User: What chemical problem does this site on AP4A hydrolase, from the unclassified Microgenomates group, pose for a nanobody?

Model: It mixes greasy and charged side chains on neighbouring strands, beside the end of a helix where backbone groups are available for hydrogen bonding. A binder has to cover the nonpolar surface while giving the polar groups suitable partners. All structures and outcomes here come from comparing computed complexes, and none is measured.

User: These are the sequences, each numbered sequentially, so the nanobody follows no antibody numbering scheme.

Target: MRRVFSAGGAVFKIDRGETLWLIYRAKPSELYPEEIWRLPKGVIDQGESTESAAVREVQEETGVKAEVVKKIVDQRLVFKPRGESEKLFKVVSYFLMRGISEPDNPFSGEETAEVAWRSYKEARQRLSYAGEKKVLDLAAQLV

Starting nanobody: QVQLQESGGGLVQPGGSLRLSCAASGTIRRLRFAGWYRQAPGKERELVASIYGNGSIDYAESVEGRFTISRDNVKNTLYLQMNSLKPEDTAMYYCRDLRTGSWGQGTQVTVSS

Backbone model:
Amino acid sequence: MRRVFSAGGAVFKIDRGETLWLIYRAKPSELYPEEIWRLPKGVIDQGESTESAAVREVQEETGVKAEVVKKIVDQRLVFKPRGESEKLFKVVSYFLMRGISEPDNPFSGEETAEVAWRSYKEARQRLSYAGEKKVLDLAAQLV
Amino acid sequence: QVQLQESGGGLVQPGGSLRLSCAASGTIRRLRFAGWYRQAPGKERELVASIYGNGSIDYAESVEGRFTISRDNVKNTLYLQMNSLKPEDTAMYYCRDLRTGSWGQGTQVTVSS
Repeated sequence: MRRVFSAGGAVFKIDRGETLWLIYRAKPSELYPEEIWRLPKGVIDQGESTESAAVREVQEETGVKAEVVKKIVDQRLVFKPRGESEKLFKVVSYFLMRGISEPDNPFSGEETAEVAWRSYKEARQRLSYAGEKKVLDLAAQLV
Repeated sequence: QVQLQESGGGLVQPGGSLRLSCAASGTIRRLRFAGWYRQAPGKERELVASIYGNGSIDYAESVEGRFTISRDNVKNTLYLQMNSLKPEDTAMYYCRDLRTGSWGQGTQVTVSS
């Protein structure tokens, strides 16, 4: 069973007194053709700290520069990915993060179709995965 | 959006106590999600204690059991009660609104050996 370690975050900003949360829509693929909204995250590079990975992956996936405030949770998953024959053990470390700066123009990355800042209610509703909704719930309680 | 003013610093003997206050003013007056940091000469600014929107609290290991963070939501004030002070606690202490990232100007705490 192969193992993957990832890091990312629930990124907030304050806009005219309102707390907004960062989500992105993944580019569709043959294995995942449906509309998928996610919290930013990605695989931790060799020799990289988990916090550094979260900061880097948020910027790579959304263009947002963010700082880590606090560790929220490690999410552990065991599943068989679409198109693979072996199970995957995945750990995602999620951080509460503050957005510092954003790109000047609409962001589009290799894996990212769209980036959005939404209220807690809208972000929660739009996120595609129950586990990520739970991460957002924990993050929102802290801000 | 928020302006922060620390007070309560000073000179104290080892083993003594001080209580720091941080008053918030401006557009956002509540310190729902806030913390205390400190910076000793030649060192990086470090987190001392934080209090979150849900009321949970984190302390740096070096101060746990000796320092207590609290807030008064009516007065929009964050406090740091510092007991059993050591020379290693000597630093400039800063209040921070963790929602906005805003800093106060700091108050000096000096623990004479």

How do they meet?

Model: In CDR1, binder Phe33 lies against target Phe12, Val69, Leu96 and Val143. In CDR2, Tyr52, Gly53 and Asn54 meet the target's helix end at Gln141 and Leu142, while Asp58 pairs with target Lys70. In CDR3, Arg96 pairs with target Glu67, Leu98 hydrogen-bonds through its backbone to target Arg98, and Arg99 reaches target Ile14 and Thr19. Each step tests a substitution in the binder against the current lead, initially this design.

User: What does p.Asn54Tyr do in CDR2?

Model: It ranks far worse and is dropped. Asn54 rests against target Gln141, and their backbones share a hydrogen bond. With tyrosine, the prediction finds no reliable placement for the binder, so there are no new contacts to interpret. The large ring may not fit so close to the helix.

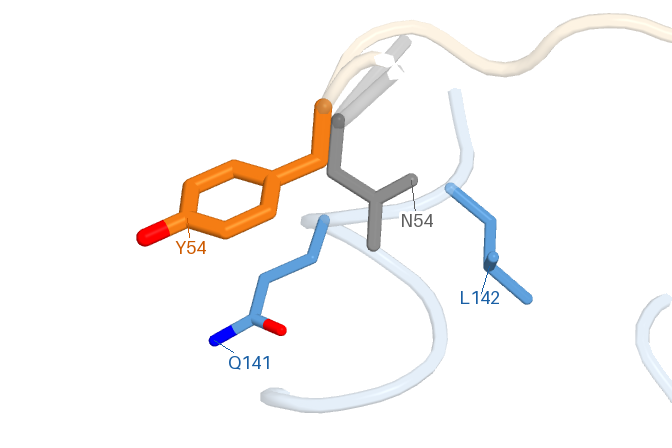
The p.Asn54Tyr substitution beside target Gln141 and Leu142, with the old side chain in gray, the new one in orange and target residues in blue. In every panel, a dashed line is a polar contact in that particular model; only those that persist from model to model count as bonds in the text.

User: And p.Tyr52Trp, in the same loop?

Model: It comes out level in the prediction, so tyrosine stays. Tyr52 lies against target Lys70 and Leu142, and the larger indole keeps both while reaching Val69. However, binder Phe33 loses touch with Val69, and binder Arg99 trades its hydrogen bond to target Thr19 for a backbone one to target Arg98. The gains and losses may cancel.

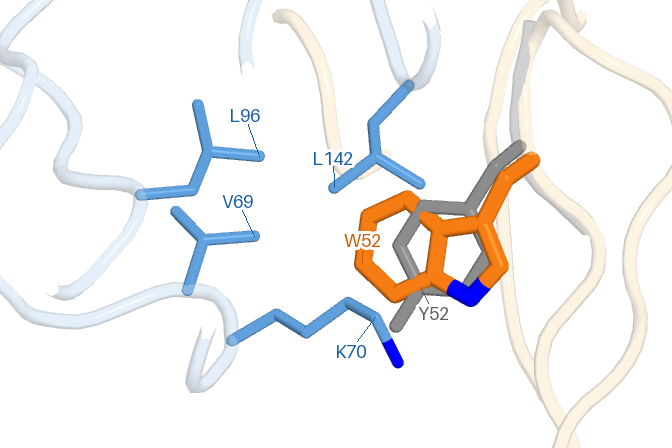
Binder p.Tyr52Trp with target Val69, Lys70, Leu96 and Leu142.

User: What about p.Tyr52Phe?

Model: It ranks about the same and is not kept. Phenylalanine meets target Lys70 and Leu142 just as tyrosine does. This suggests that the hydroxyl adds little and that the ring does the work, offering a flat face to leucine and to the hydrocarbon stretch of lysine.

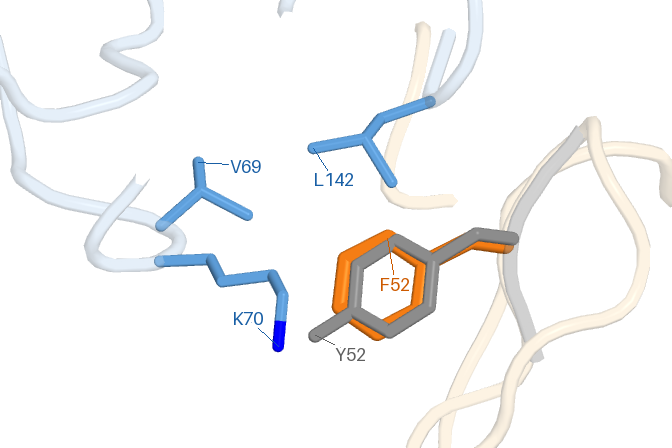
Binder p.Tyr52Phe with target Val69, Lys70 and Leu142.

User: How does p.Gly53Asn fare next door?

Model: It neither outperforms nor underperforms in silico, and glycine remains. The backbone hydrogen bond to target Leu142 survives. Asparagine also touches target Val143 and hydrogen-bonds to its backbone, and binder Arg99 now meets that valine too. The new bond may only repay the cost of taking water away from the amide.

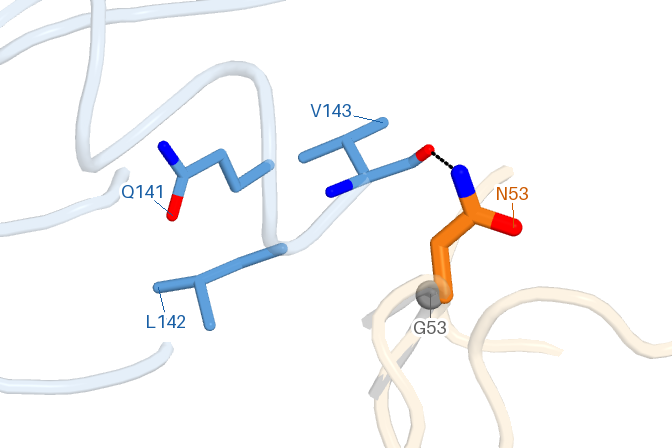
Binder p.Gly53Asn with target Gln141, Leu142 and Val143.

User: Moving to CDR3, what happens with p.Arg99Thr?

Model: The ranking is essentially unchanged, so the current lead stands. Arginine lies against target Ile14 and hydrogen-bonds to Thr19, whereas threonine keeps only the Ile14 contact. The charge and that hydrogen bond therefore look dispensable.

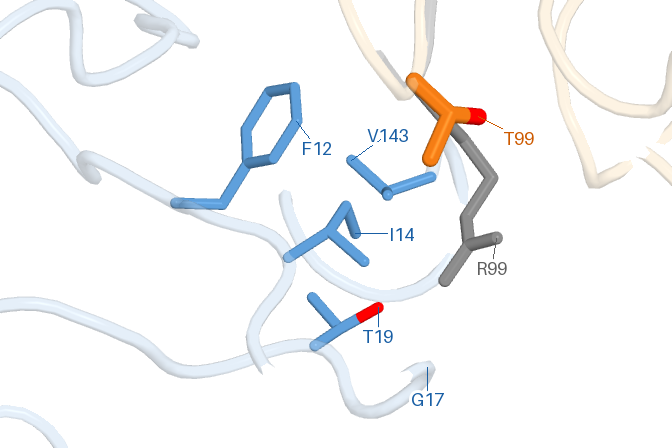
Binder p.Arg99Thr with target Phe12, Ile14, Gly17, Thr19 and Val143.

User: And p.Arg99Leu?

Model: It ranks better and becomes the current lead. Leucine also gives up the bond to target Thr19 and keeps the contact with Ile14. Since threonine has the same partner without the benefit, the likely difference is how well leucine's longer, wholly nonpolar side chain covers it.

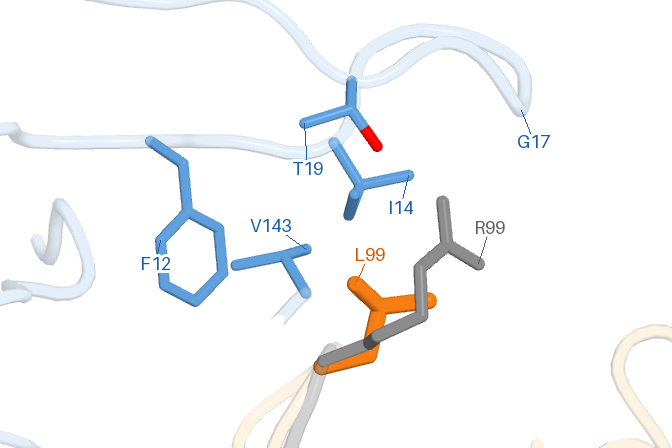
Binder p.Arg99Leu with target Phe12, Ile14, Gly17, Thr19 and Val143.

User: What comes of p.Ile57Lys in CDR2?

Model: The prediction shows no real difference, and isoleucine is retained. Neither residue makes a lasting contact with the target, which probably explains why even a new charge goes unnoticed.

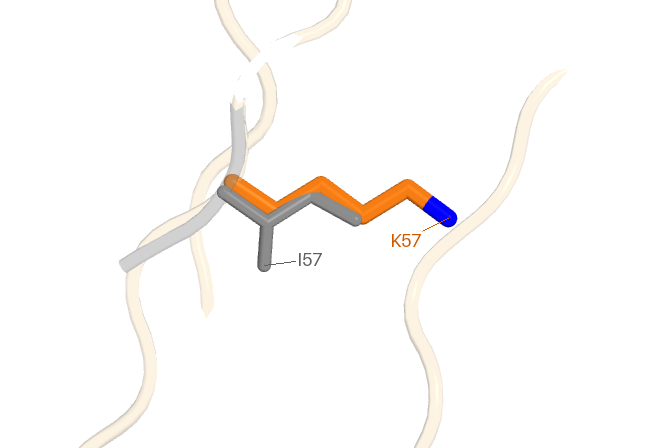
Binder p.Ile57Lys, with no target residue near enough to be drawn.

User: How does p.Leu99Ile compare?

Model: It comes out behind in the prediction, so leucine stays. Isoleucine keeps target Ile14 and adds Val143, so the contacts alone do not explain the loss. The two side chains are isomers, which points to shape: isoleucine branches right beside the backbone and may settle less comfortably here.

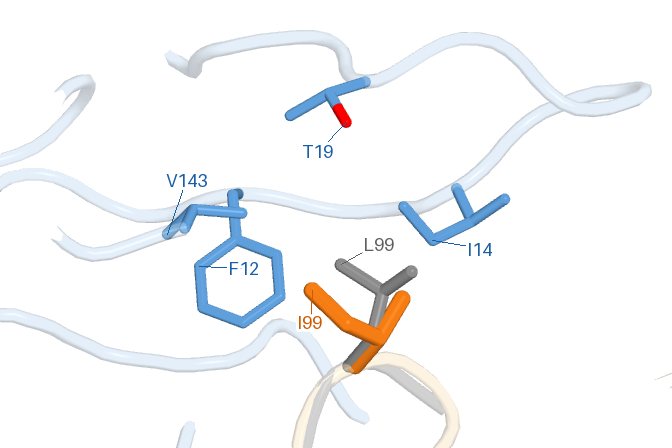
Binder p.Leu99Ile with target Phe12, Ile14, Thr19 and Val143.

User: What is the effect of p.Asp58Ser in CDR2?

Model: This variant is expected to be a weaker binder and is set aside. Asp58 forms a salt bridge with target Lys70, while the shorter, neutral serine only grazes that lysine. Losing the charge pair is the most direct explanation.

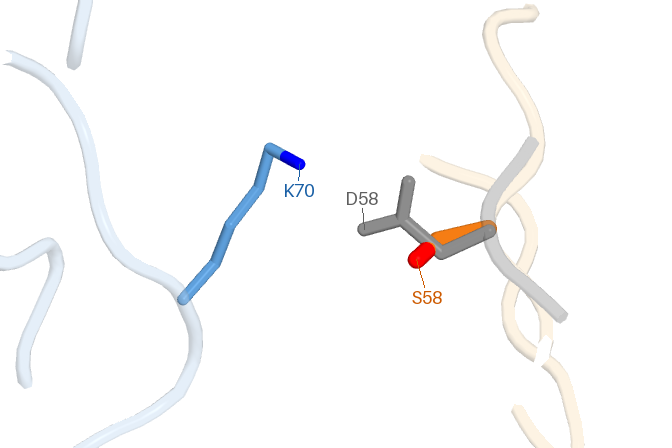
Binder p.Asp58Ser with target Lys70.

User: What does p.Gly53Arg do?

Model: It ties with the current lead, which keeps its glycine. Arginine preserves the backbone bond to target Leu142, leans on Val143, and hydrogen-bonds to the backbones of Ala140 and Val143. Exposed carbonyls at a helix end suit a positive group, but fixing such a flexible side chain in place may cost as much as it gains.

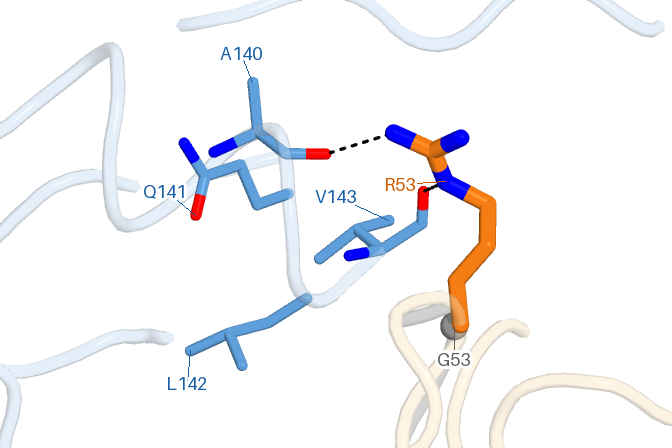
Binder p.Gly53Arg with target Ala140, Gln141, Leu142 and Val143.

User: Over in CDR1, what about p.Phe33Leu?

Model: It outperforms the current lead in silico and takes its place. At this stage Phe33 touches target Phe12, Val69 and Val143, while leucine touches just Phe12, so the contacts do not account for the gain. One possibility is that the rigid ring crowds this nonpolar patch and a smaller side chain lets the surfaces sit together more easily.

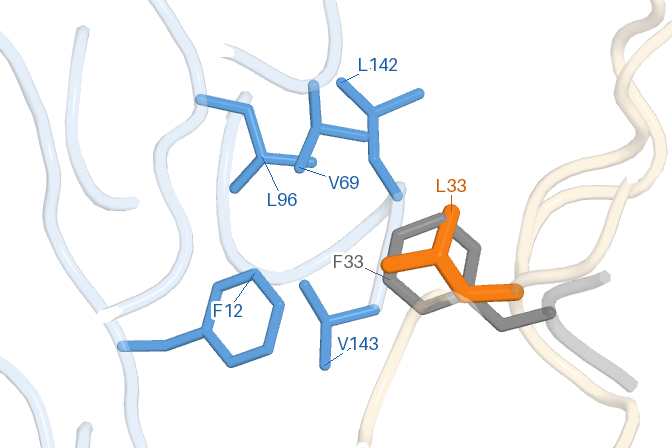
Binder p.Phe33Leu with target Phe12, Val69, Leu96, Leu142 and Val143.

User: And p.Gly53Ile?

Model: It ranks worse and is discarded. Isoleucine keeps the backbone bond to target Leu142 and presses against Leu142 and Val143, but other contacts give way. Binder Arg32 loses its hydrogen bond to the Val143 backbone, binder Leu33 leaves target Phe12, and binder Asn54 loses its backbone bond to target Gln141. Asparagine and arginine are tolerated here, albeit before p.Phe33Leu, so the trouble is probably a branched, nonpolar shape rather than size alone.

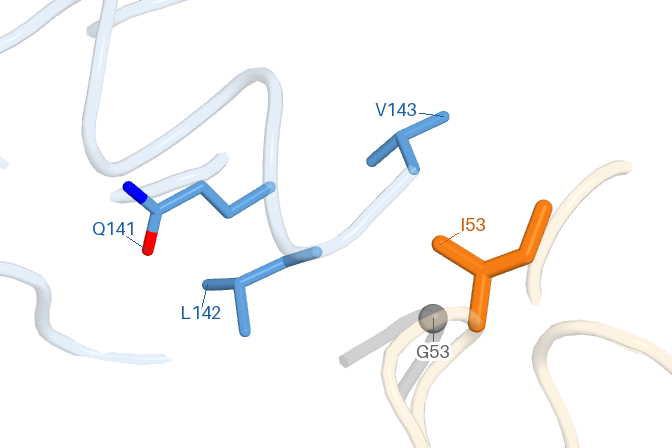
Binder p.Gly53Ile with target Gln141, Leu142 and Val143.

User: How does p.Asn54Gly turn out?

Model: It underperforms in silico, and asparagine stays. The backbone hydrogen bond and close contact with target Gln141 dwindle to a faint touch. Glycine has the same backbone bonding groups, so the asparagine side chain may help hold the loop in position. Together with the tyrosine result, this suggests a narrow tolerance in size.

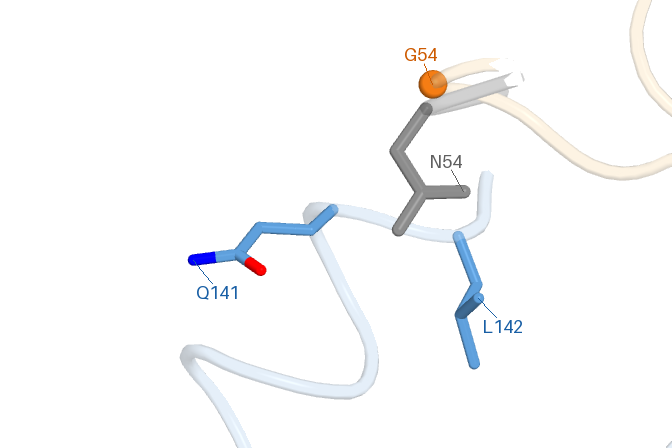
Binder p.Asn54Gly with target Gln141 and Leu142.

User: What happens with p.Arg32Ser in CDR1?

Model: It ranks on a par with the current lead and is not adopted. Arg32 hydrogen-bonds to the backbone of target Val143, while serine merely brushes Leu142 and Val143. That bond seems to contribute little, perhaps because water can replace it.

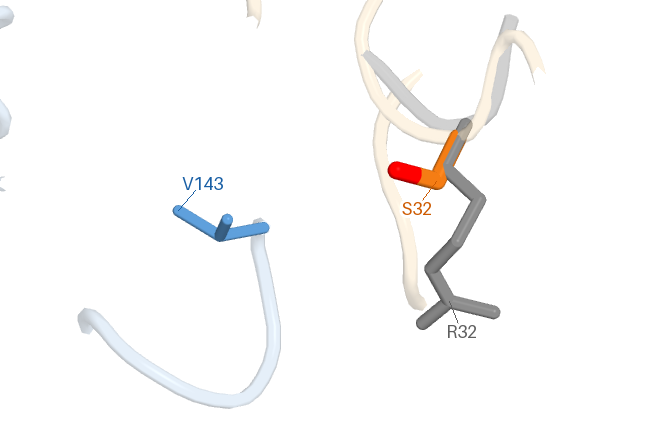
Binder p.Arg32Ser with target Val143.

User: And p.Leu99Pro in CDR3?

Model: It falls behind in the prediction, leaving leucine in place. In the current lead Leu99 meets both target Phe12 and Ile14, and so does proline. However, the backbone hydrogen bond to target Arg98 shifts from binder Thr100 to binder Leu98. Proline's ring restricts the backbone, so it may reshape the loop while covering the patch less fully.

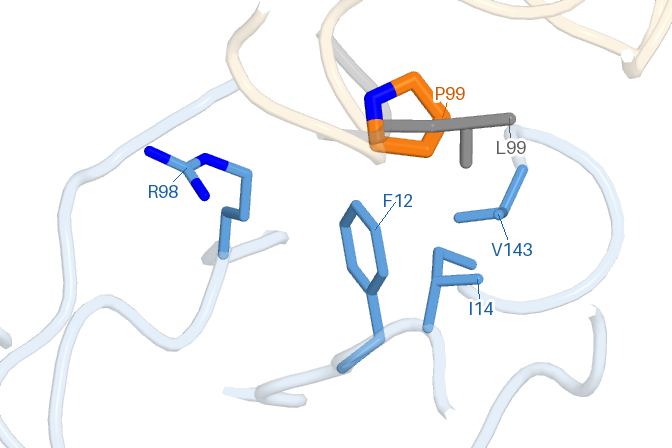
Binder p.Leu99Pro with target Phe12, Ile14, Arg98 and Val143.

User: Which design is best overall?

Model: The one carrying p.Phe33Leu/p.Arg99Leu. It ranks far better than the starting design and its interface is predicted with confidence, though whether it really binds is unknown.

Its sequence is: QVQLQESGGGLVQPGGSLRLSCAASGTIRRLRLAGWYRQAPGKERELVASIYGNGSIDYAESVEGRFTISRDNVKNTLYLQMNSLKPEDTAMYYCRDLLTGSWGQGTQVTVSS

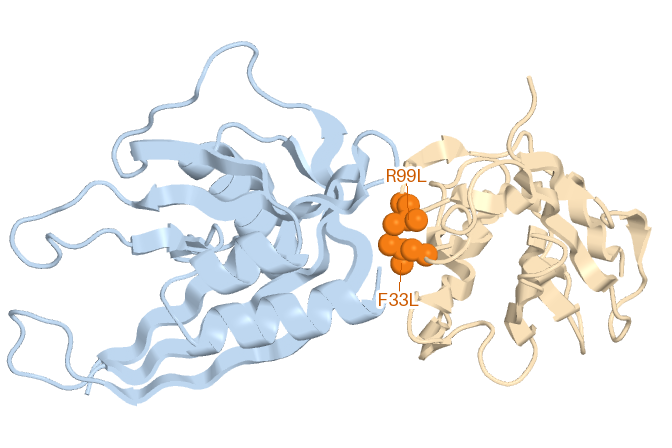
The whole final complex, with the target in pale blue, the binder in pale orange and the side chains that differ from the start as orange spheres.

User: So what does this target want from a binder?

Model: The predictions favor leucine at binder positions 33 and 99, covering the nonpolar patch at target Phe12 and Ile14. Shape appears to matter as much as greasiness, since isoleucine and proline both trail leucine at 99.

At the helix end, they favor keeping binder Gly53 and Asn54, whose backbones bond to target Leu142 and Gln141. Position 53 also accepts asparagine or arginine, without benefit. Any of the aromatic rings tried at binder position 52 serves against target Lys70 and Leu142, and the acidic Asp58 is worth preserving opposite Lys70. Binder Arg96 pairs with target Glu67 despite the like charge of target Arg98 nearby, and binder Thr100 bonds to that arginine through its backbone, but neither position is tested. Binder positions 32 and 57 tolerate the changes tried.

The predictions argue against tyrosine or glycine at 54, isoleucine at 53, and giving up the salt bridge at 58. Extra contacts alone earn nothing here, and the favored design pairs well-fitting nonpolar side chains with intact backbone bonds and charge pairs.